Designing a minibinder against a bacterial NIPSNAP domain-containing protein

How can a small protein cover exposed hydrophobic side chains while also satisfying the charges and backbone groups around them? That was the problem posed by this site on a bacterial NIPSNAP domain-containing protein. All structures and binding outcomes here came from computer prediction, and none was measured at the bench.

The target sequence was: MEDRISAGLYLEMTKLSPAEYAKQRVAEVLALAEVERASWWQNQRPNRKEFPRRLPEFTTLGVYEVGPAFKAPEPPSDVTGHHFHHYPRPGQGNLSGKPTLGLELVLVSPKTPEGAQALRDWADFVHIRQIAAASVPGFTMITPYENVTGGEPRFMHFYEMDTEDAEGAFQRMVPETQKRIGNSGKLWDEWFGHEQLVIDYVNTFARVGEAWSRESGR

The starting binder, 64 residues long, was: SKLTLEEFLDELEDLMNKKKWGSAATLISENKEDMDQEFKDKSRDFLKEKFPDKSFVWNFAFPD

The two are predicted to dock like this:
């Protein structure tokens, strides 16, 4: 995957295993209009406890690259869907030329509707900027997305990694960032959090498979 | 020397009131090896009671 990924991402979250999800659901979603590519991913830390979990935990993430006219389907009862469009700011990071094999999925919301822009600016110009500048081994591109409904989860930050050891890469993020900004003082405090920051969900995923729509010719 | 619980909570509260959440997380991390279970429980409960929307400060030092 590259920082030119399509106008949107449709995400599906399920307790089905990656193999079960692929067998039961992927072809059905790929057949929908405006769906270009699917990939499905294994949650690497299903028992992660260090972040708030305002969304239920799940085993498998389905990621669908979708066009601007995509209409999110009503998913089956054992699947939760979220449709995000690309937020109009560039991705940040350093491409390696290698395939994306790992992800960190970050879902965040503003504490109040009025704080959405402040949260967005903090994420792009302070938080993500320092992570990207740290050149964390395994991280490639971090791209911002916004929920098409304007509701919660409001923002999705799609951290791409060129390693299947997404959890290992994630564990390097704070130490590598601290090498740049320290673990005390103004830069660290500004980076660590924001008054508007509400964490909906954070976890890491490793790619299990991918498929293209018939019309993409891949 | 090690901070008493009262000294620790006073400093933690001051940092949290000043919205220095990163410095608060660092304070917890630097003292965590000197905390017995009662100290940990009281500190966690203090943050939950006074700063309920800032749980990530505690969880940085003590991931569950």
């Amino acid at each position: 995957m590259e920082d030119r990924i399509s106008a949107g991402l449709y995400l599906e979250m399920t307790k089905l295993s990656p193999a079960e999800y692929a067998k039961q659901r992927v072809a059905e979603v790929l057949a929908l209009a405006e769906v270009e590519r699917a990939s499905w991913w294994q949650n690497q830390r299903p028992n992660r406890k260090e972040f708030p979990r305002r969304l239920p935990e799940f085993t498998t993430l389905g990621v669908y690259e979708v066009g601007p006219a995509f209409k999110a389907p009503e998913p089956p009862s054992d699947v939760t869907g979220h449709h995000f469009h690309h937020y109009p700011r560039p991705g940040q990071g350093n491409l390696s030329g290698k395939p994306t094999l790992g992800l960190e999925l970050v879902l965040v919301s503003p504490k109040t509707p009025e704080g959405a822009q402040a949260l967005r600016d903090w994420a792009d110009f302070v938080h993500i900027r320092q992570i990207a500048a740290a050149s964390v081994p395994g991280f490639t591109m971090i791209t911002p997305y916004e929920n098409v409904t304007g509701g919660e989860p409001r923002f999705m930050h799609f951290y791409e990694m060129d390693t299947e050891d997404a959890e290992g890469a994630f564990q390097r993020m704070v130490p590598e960032t601290q090498k740049r900004i320290g673990n005390s003082g103004k830069l660290w405090d500004e980076w660590f959090g924001h008054e508007q920051l509400v964490i909906d969900y954070v976890n890491t995923f490793a790619r299990v498979g991918e498929a293209w729509s018939r019309e993409s010719g891949r | 020397s090690k901070l008493t619980l009262e000294e620790f909570l006073d400093e933690l509260e001051d940092l949290m009131n000043k919205k220095k959440w990163g410095s608060a997380a660092t304070l917890i991390s630097e003292n965590k090896e000197d905390m017995d279970q009662e100290f940990k429980d009281k500190s966690r409960d203090f943050l939950k009671e006074k700063f309920p929307d800032k749980s990530f400060v505690w969880n940085f030092a003590f991931p569950d």

In the starting model, binder helix 2 met target W188 and D189 through G22, S23 and T26. From binder helix 4, F56 and F60 rested against target F192, while binder K19 and D53 formed salt bridges with target E195 and K111, respectively. Each variant was made from the current lead, the best design up to that point.

1. S23H with D53R reduced predicted binding. Histidine kept serine's hydrogen bonds to target D189 and added one to the backbone of target S184. Arginine, however, replaced the salt bridge to target K111 with a close approach of positive charges. Repulsion was a plausible cause, although neither mutation was tried alone.

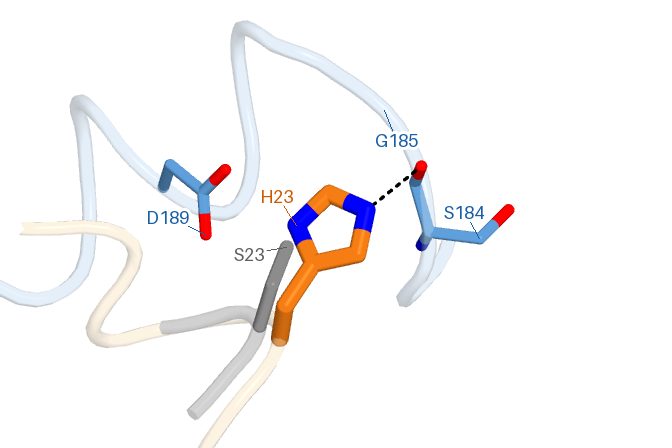
S23H is shown near target S184, G185 and D189, with the old side chain gray, the new one orange and target residues blue. These views use one predicted model apiece and draw its polar contacts as dashes; the discussion ignores those that don't recur across predictions.

2. With S23E and F56A, predicted affinity was far lower. Glutamate gave up serine's side-chain hydrogen bond to target D189 and set a negative charge beside it. Alanine scarcely reached target F192, against which the phenylalanine ring had packed. Either change could have contributed, and the starting design remained the current lead.

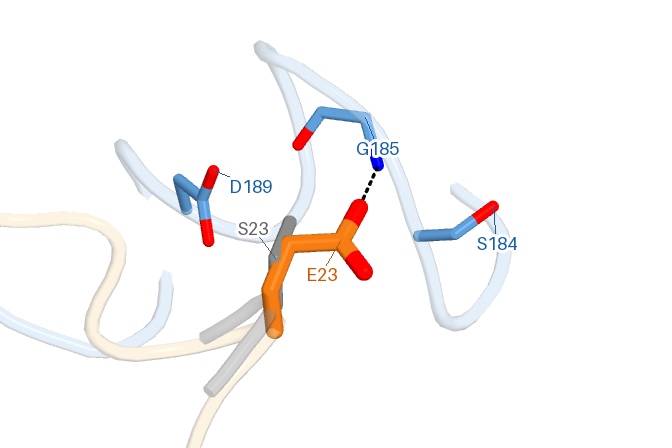
S23E is shown with target S184, G185 and D189.

3. K54H improved predicted binding. In this binder loop, lysine had only grazed target E195. Histidine lay against target G193 and L197 and hydrogen-bonded to the backbone of H194, suggesting that a compact polar ring fitted better than a flexible chain. Elsewhere, binder K48 gained a hydrogen bond to the backbone of target K49, and binder D53 a salt bridge to target R54. This variant became the current lead.

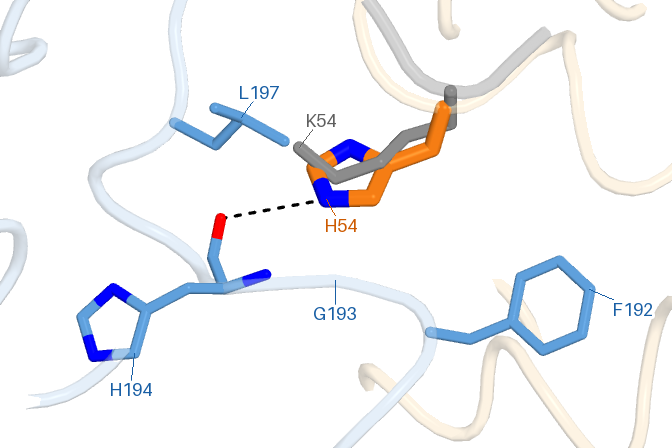
K54H is shown with target F192, G193, H194 and L197, the old binder overlaid on the new pose.

4. F56T lowered predicted affinity. In the current lead, this helix 4 phenylalanine contacted a hydrophobic patch of target F51, F192, L197 and I199. Threonine packed only against target P52, and was probably too small and polar to cover the patch.

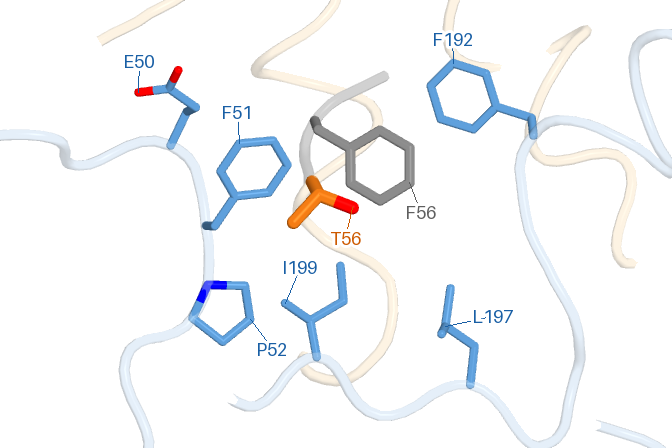
F56T is shown among target F51, P52, F192, L197 and I199.

5. After H54N, predicted binding was reduced. Asparagine made no lasting target contact, losing both histidine's packing and its hydrogen bond to the target H194 backbone. Hydrogen-bonding ability alone seemed insufficient without the ring's shape and reach.

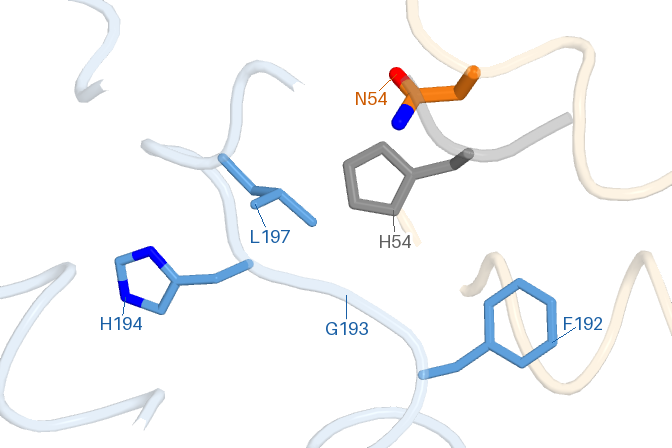
H54N is shown beside target F192, G193, H194 and L197.

6. G22V together with T26A greatly reduced predicted binding. The glycine backbone had hydrogen-bonded to target W188 and D189, and threonine to target W188 and the N183 backbone. The variant could not be placed reliably on the target, so its contacts were unknown. Valine may have crowded a close approach, and alanine lacked threonine's hydroxyl, but their effects could not be separated.

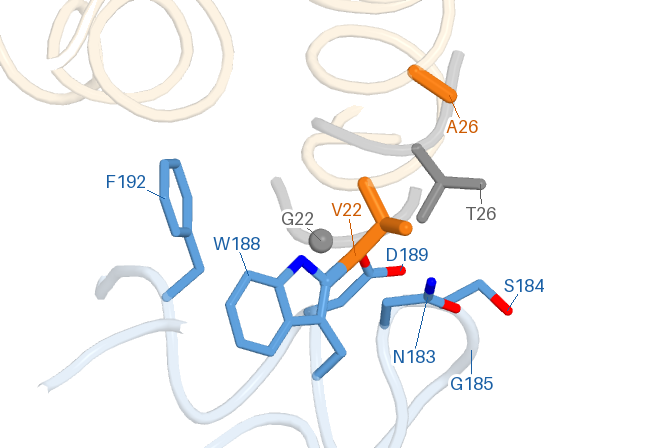
G22V and T26A are shown with target N183, W188, D189 and F192.

7. F56L gave lower predicted affinity. Leucine still touched target F192, but no longer packed against F51, L197 or I199. Hydrophobicity alone apparently could not substitute for a broad aromatic ring.

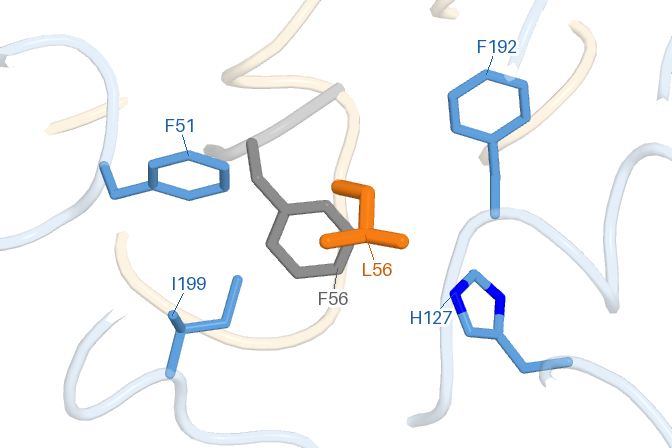
F56L is shown with target F51, H127, F192 and I199, the old binder overlaid on the new pose.

8. K48A reduced predicted binding. Shortening this helix 3 side chain removed its hydrogen bond to the target K49 backbone. Binder R44 also came close to the like-charged target K49, and binder D64 lost a salt bridge with target R45, so the cost may have been partly indirect.

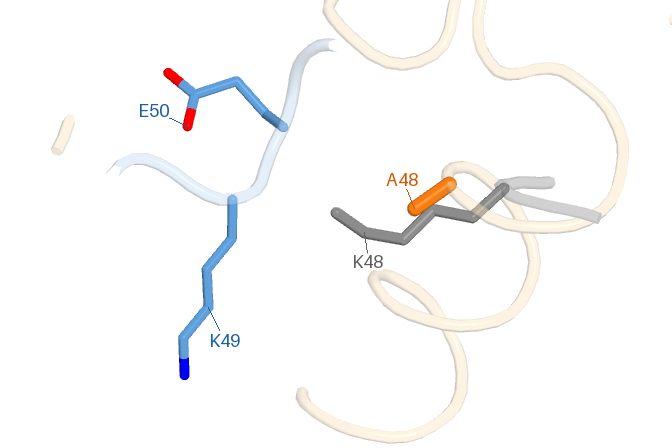
K48A is shown beside target K49 and E50.

9. With K20N, predicted affinity was lower. Both the old and new loop residues packed against target D189, so local contacts did not explain the result. Removing a positive charge near that acid might have mattered, as might the lost salt bridge between binder D53 and target R54.

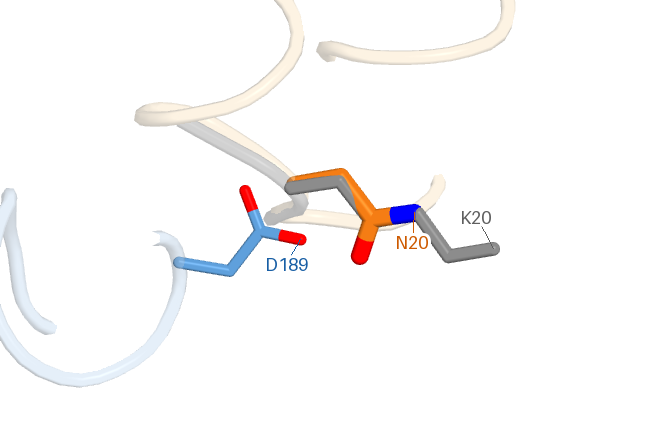
K20N is shown next to target D189.

10. K48R left predicted binding essentially unchanged. Arginine preserved the positive charge and the hydrogen bond to the target K49 backbone, and its extra packing against that residue brought no evident benefit. The current lead kept lysine.

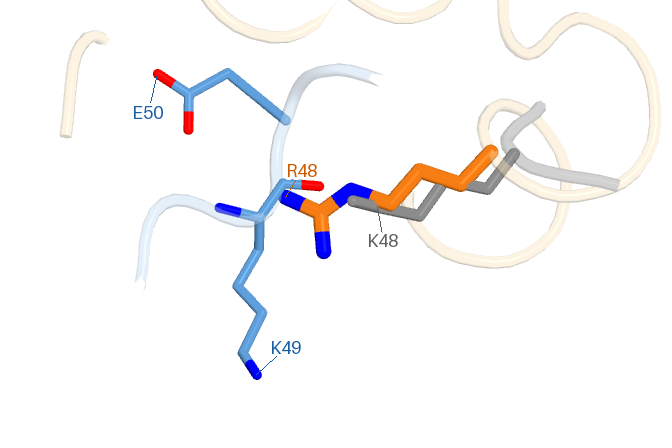
K48R is shown with target K49 and E50.

11. F56Y gave higher predicted affinity. Tyrosine retained the ring's contacts with target F51, F192, L197 and I199 and added a hydrogen bond to the F192 backbone. Its hydroxyl probably helped by satisfying a polar group without sacrificing hydrophobic cover. Among other shifts, binder D53 switched its salt bridge from target R54 to K111, binder K48 lost its hydrogen bond, and binder D64 bonded to the backbone of target K49 and E50. The mutation joined K54H in the current lead.

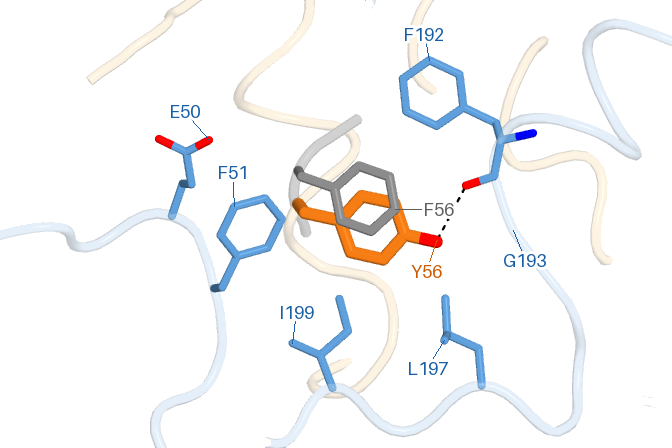
F56Y is shown among target F51, F192, L197 and I199.

12. After F60H, predicted binding was about the same. Histidine maintained phenylalanine's packing against target V174, W188 and F192, and exchanged packing on target Q178 for a hydrogen bond. That bond may have just offset the cost of burying a more polar ring. The mutation was not carried forward.

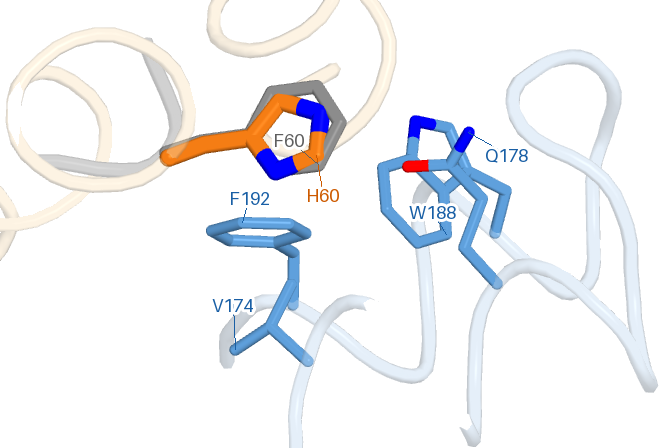
F60H is shown with target V174, Q178, W188 and F192.

13. W21Y with L27F improved predicted binding. In helix 2, tryptophan had lain along target G193, H194 and E195, whereas tyrosine covered F192, G193 and H194. Binder position 27 had no persistent target contact before or after. The gain could have come from the shifted ring, from packing within the binder, or from both. The two mutations entered the current lead together.

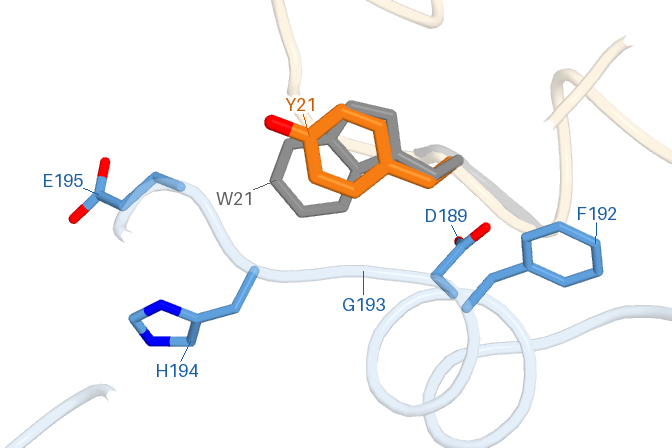
W21Y is shown beside target F192, G193, H194 and E195.

14. S23E on its own lowered predicted affinity. The backbone hydrogen bond to target D189 survived, but serine's side-chain bond was replaced by two neighboring carboxylates, which probably repelled each other.

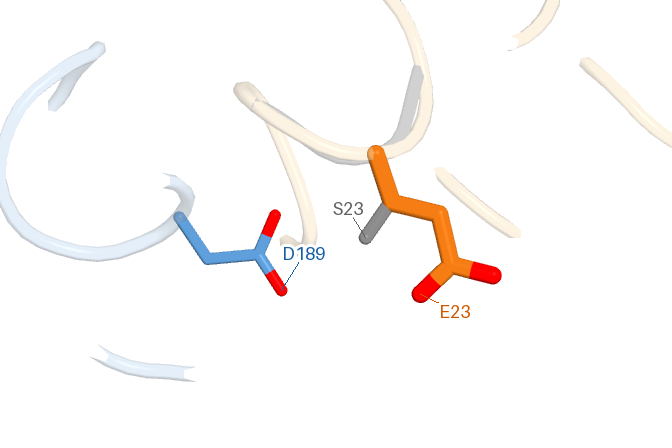
S23E is shown next to target D189.

15. A25I combined with S55W reduced predicted binding. Isoleucine touched target F192 as alanine had, and tryptophan spread over target E50, F51 and P52, where serine had merely brushed P52. Yet binder Y21 and Y56 both lost their packing against target F192, and binder T26 lost its bond to the target N183 backbone. Added bulk at either position may have displaced the binder from more valuable contacts.

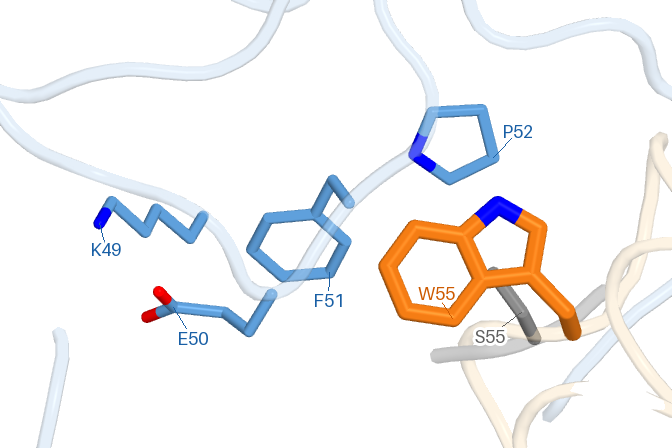
S55W is shown with target K49, E50, F51 and P52.

16. With S23D, predicted affinity was lower. Aspartate packed against target D189 and kept the backbone hydrogen bond, but lost the one from serine's hydroxyl. Like glutamate, it put negative charge beside negative charge, and a shorter chain apparently did not resolve the conflict.

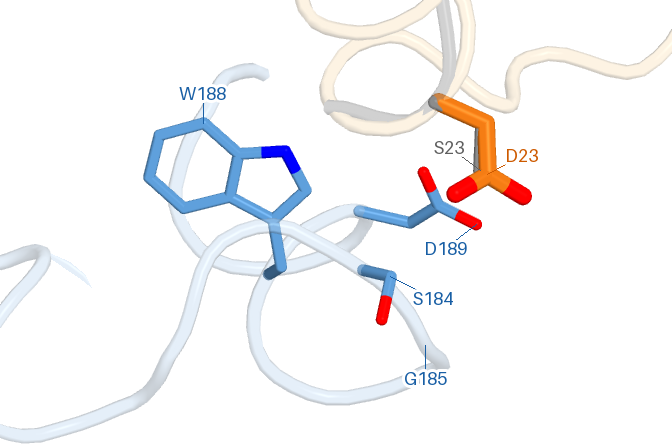
S23D is shown near target S184, G185, W188 and D189.

The best design overall was variant 13, carrying W21Y, L27F, K54H and F56Y. Its predicted binding was greatly improved over the start, and its interface was modelled with confidence.

Its sequence was: SKLTLEEFLDELEDLMNKKKYGSAATFISENKEDMDQEFKDKSRDFLKEKFPDHSYVWNFAFPD

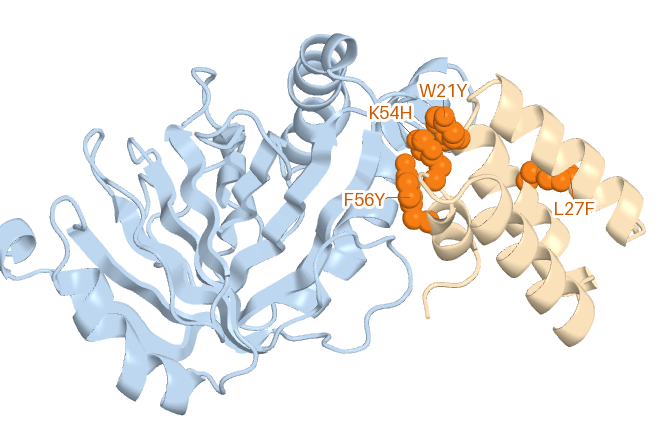
The whole final complex is shown with the target pale blue, the binder pale orange and side chains that differ from the start as orange spheres.

So what did this target want from a binder? The predictions favored aromatic rings gathered around target F192, supported by hydrogen bonds to the nearby target backbone. Binder position 56 did best with tyrosine, followed by phenylalanine, and position 54 with histidine reaching the backbone of target H194. Position 60 accepted phenylalanine or histidine, while tyrosine at 21 was supported only in combination with phenylalanine at 27.

Near target W188 and D189, the predictions favored keeping the binder's small helix 2 residues: serine at 23, and glycine at 22 and threonine at 26, the last two tested only as a pair. They also favored lysine over asparagine at binder position 20, and a long, positive side chain at 48. The changes to avoid were an acid at 23 and a smaller, nonaromatic residue at 56. Paired mutations also cautioned against a positive charge at 53, beside target K111, and against added bulk at 25 and 55, where new contacts came at the expense of packing on target F192.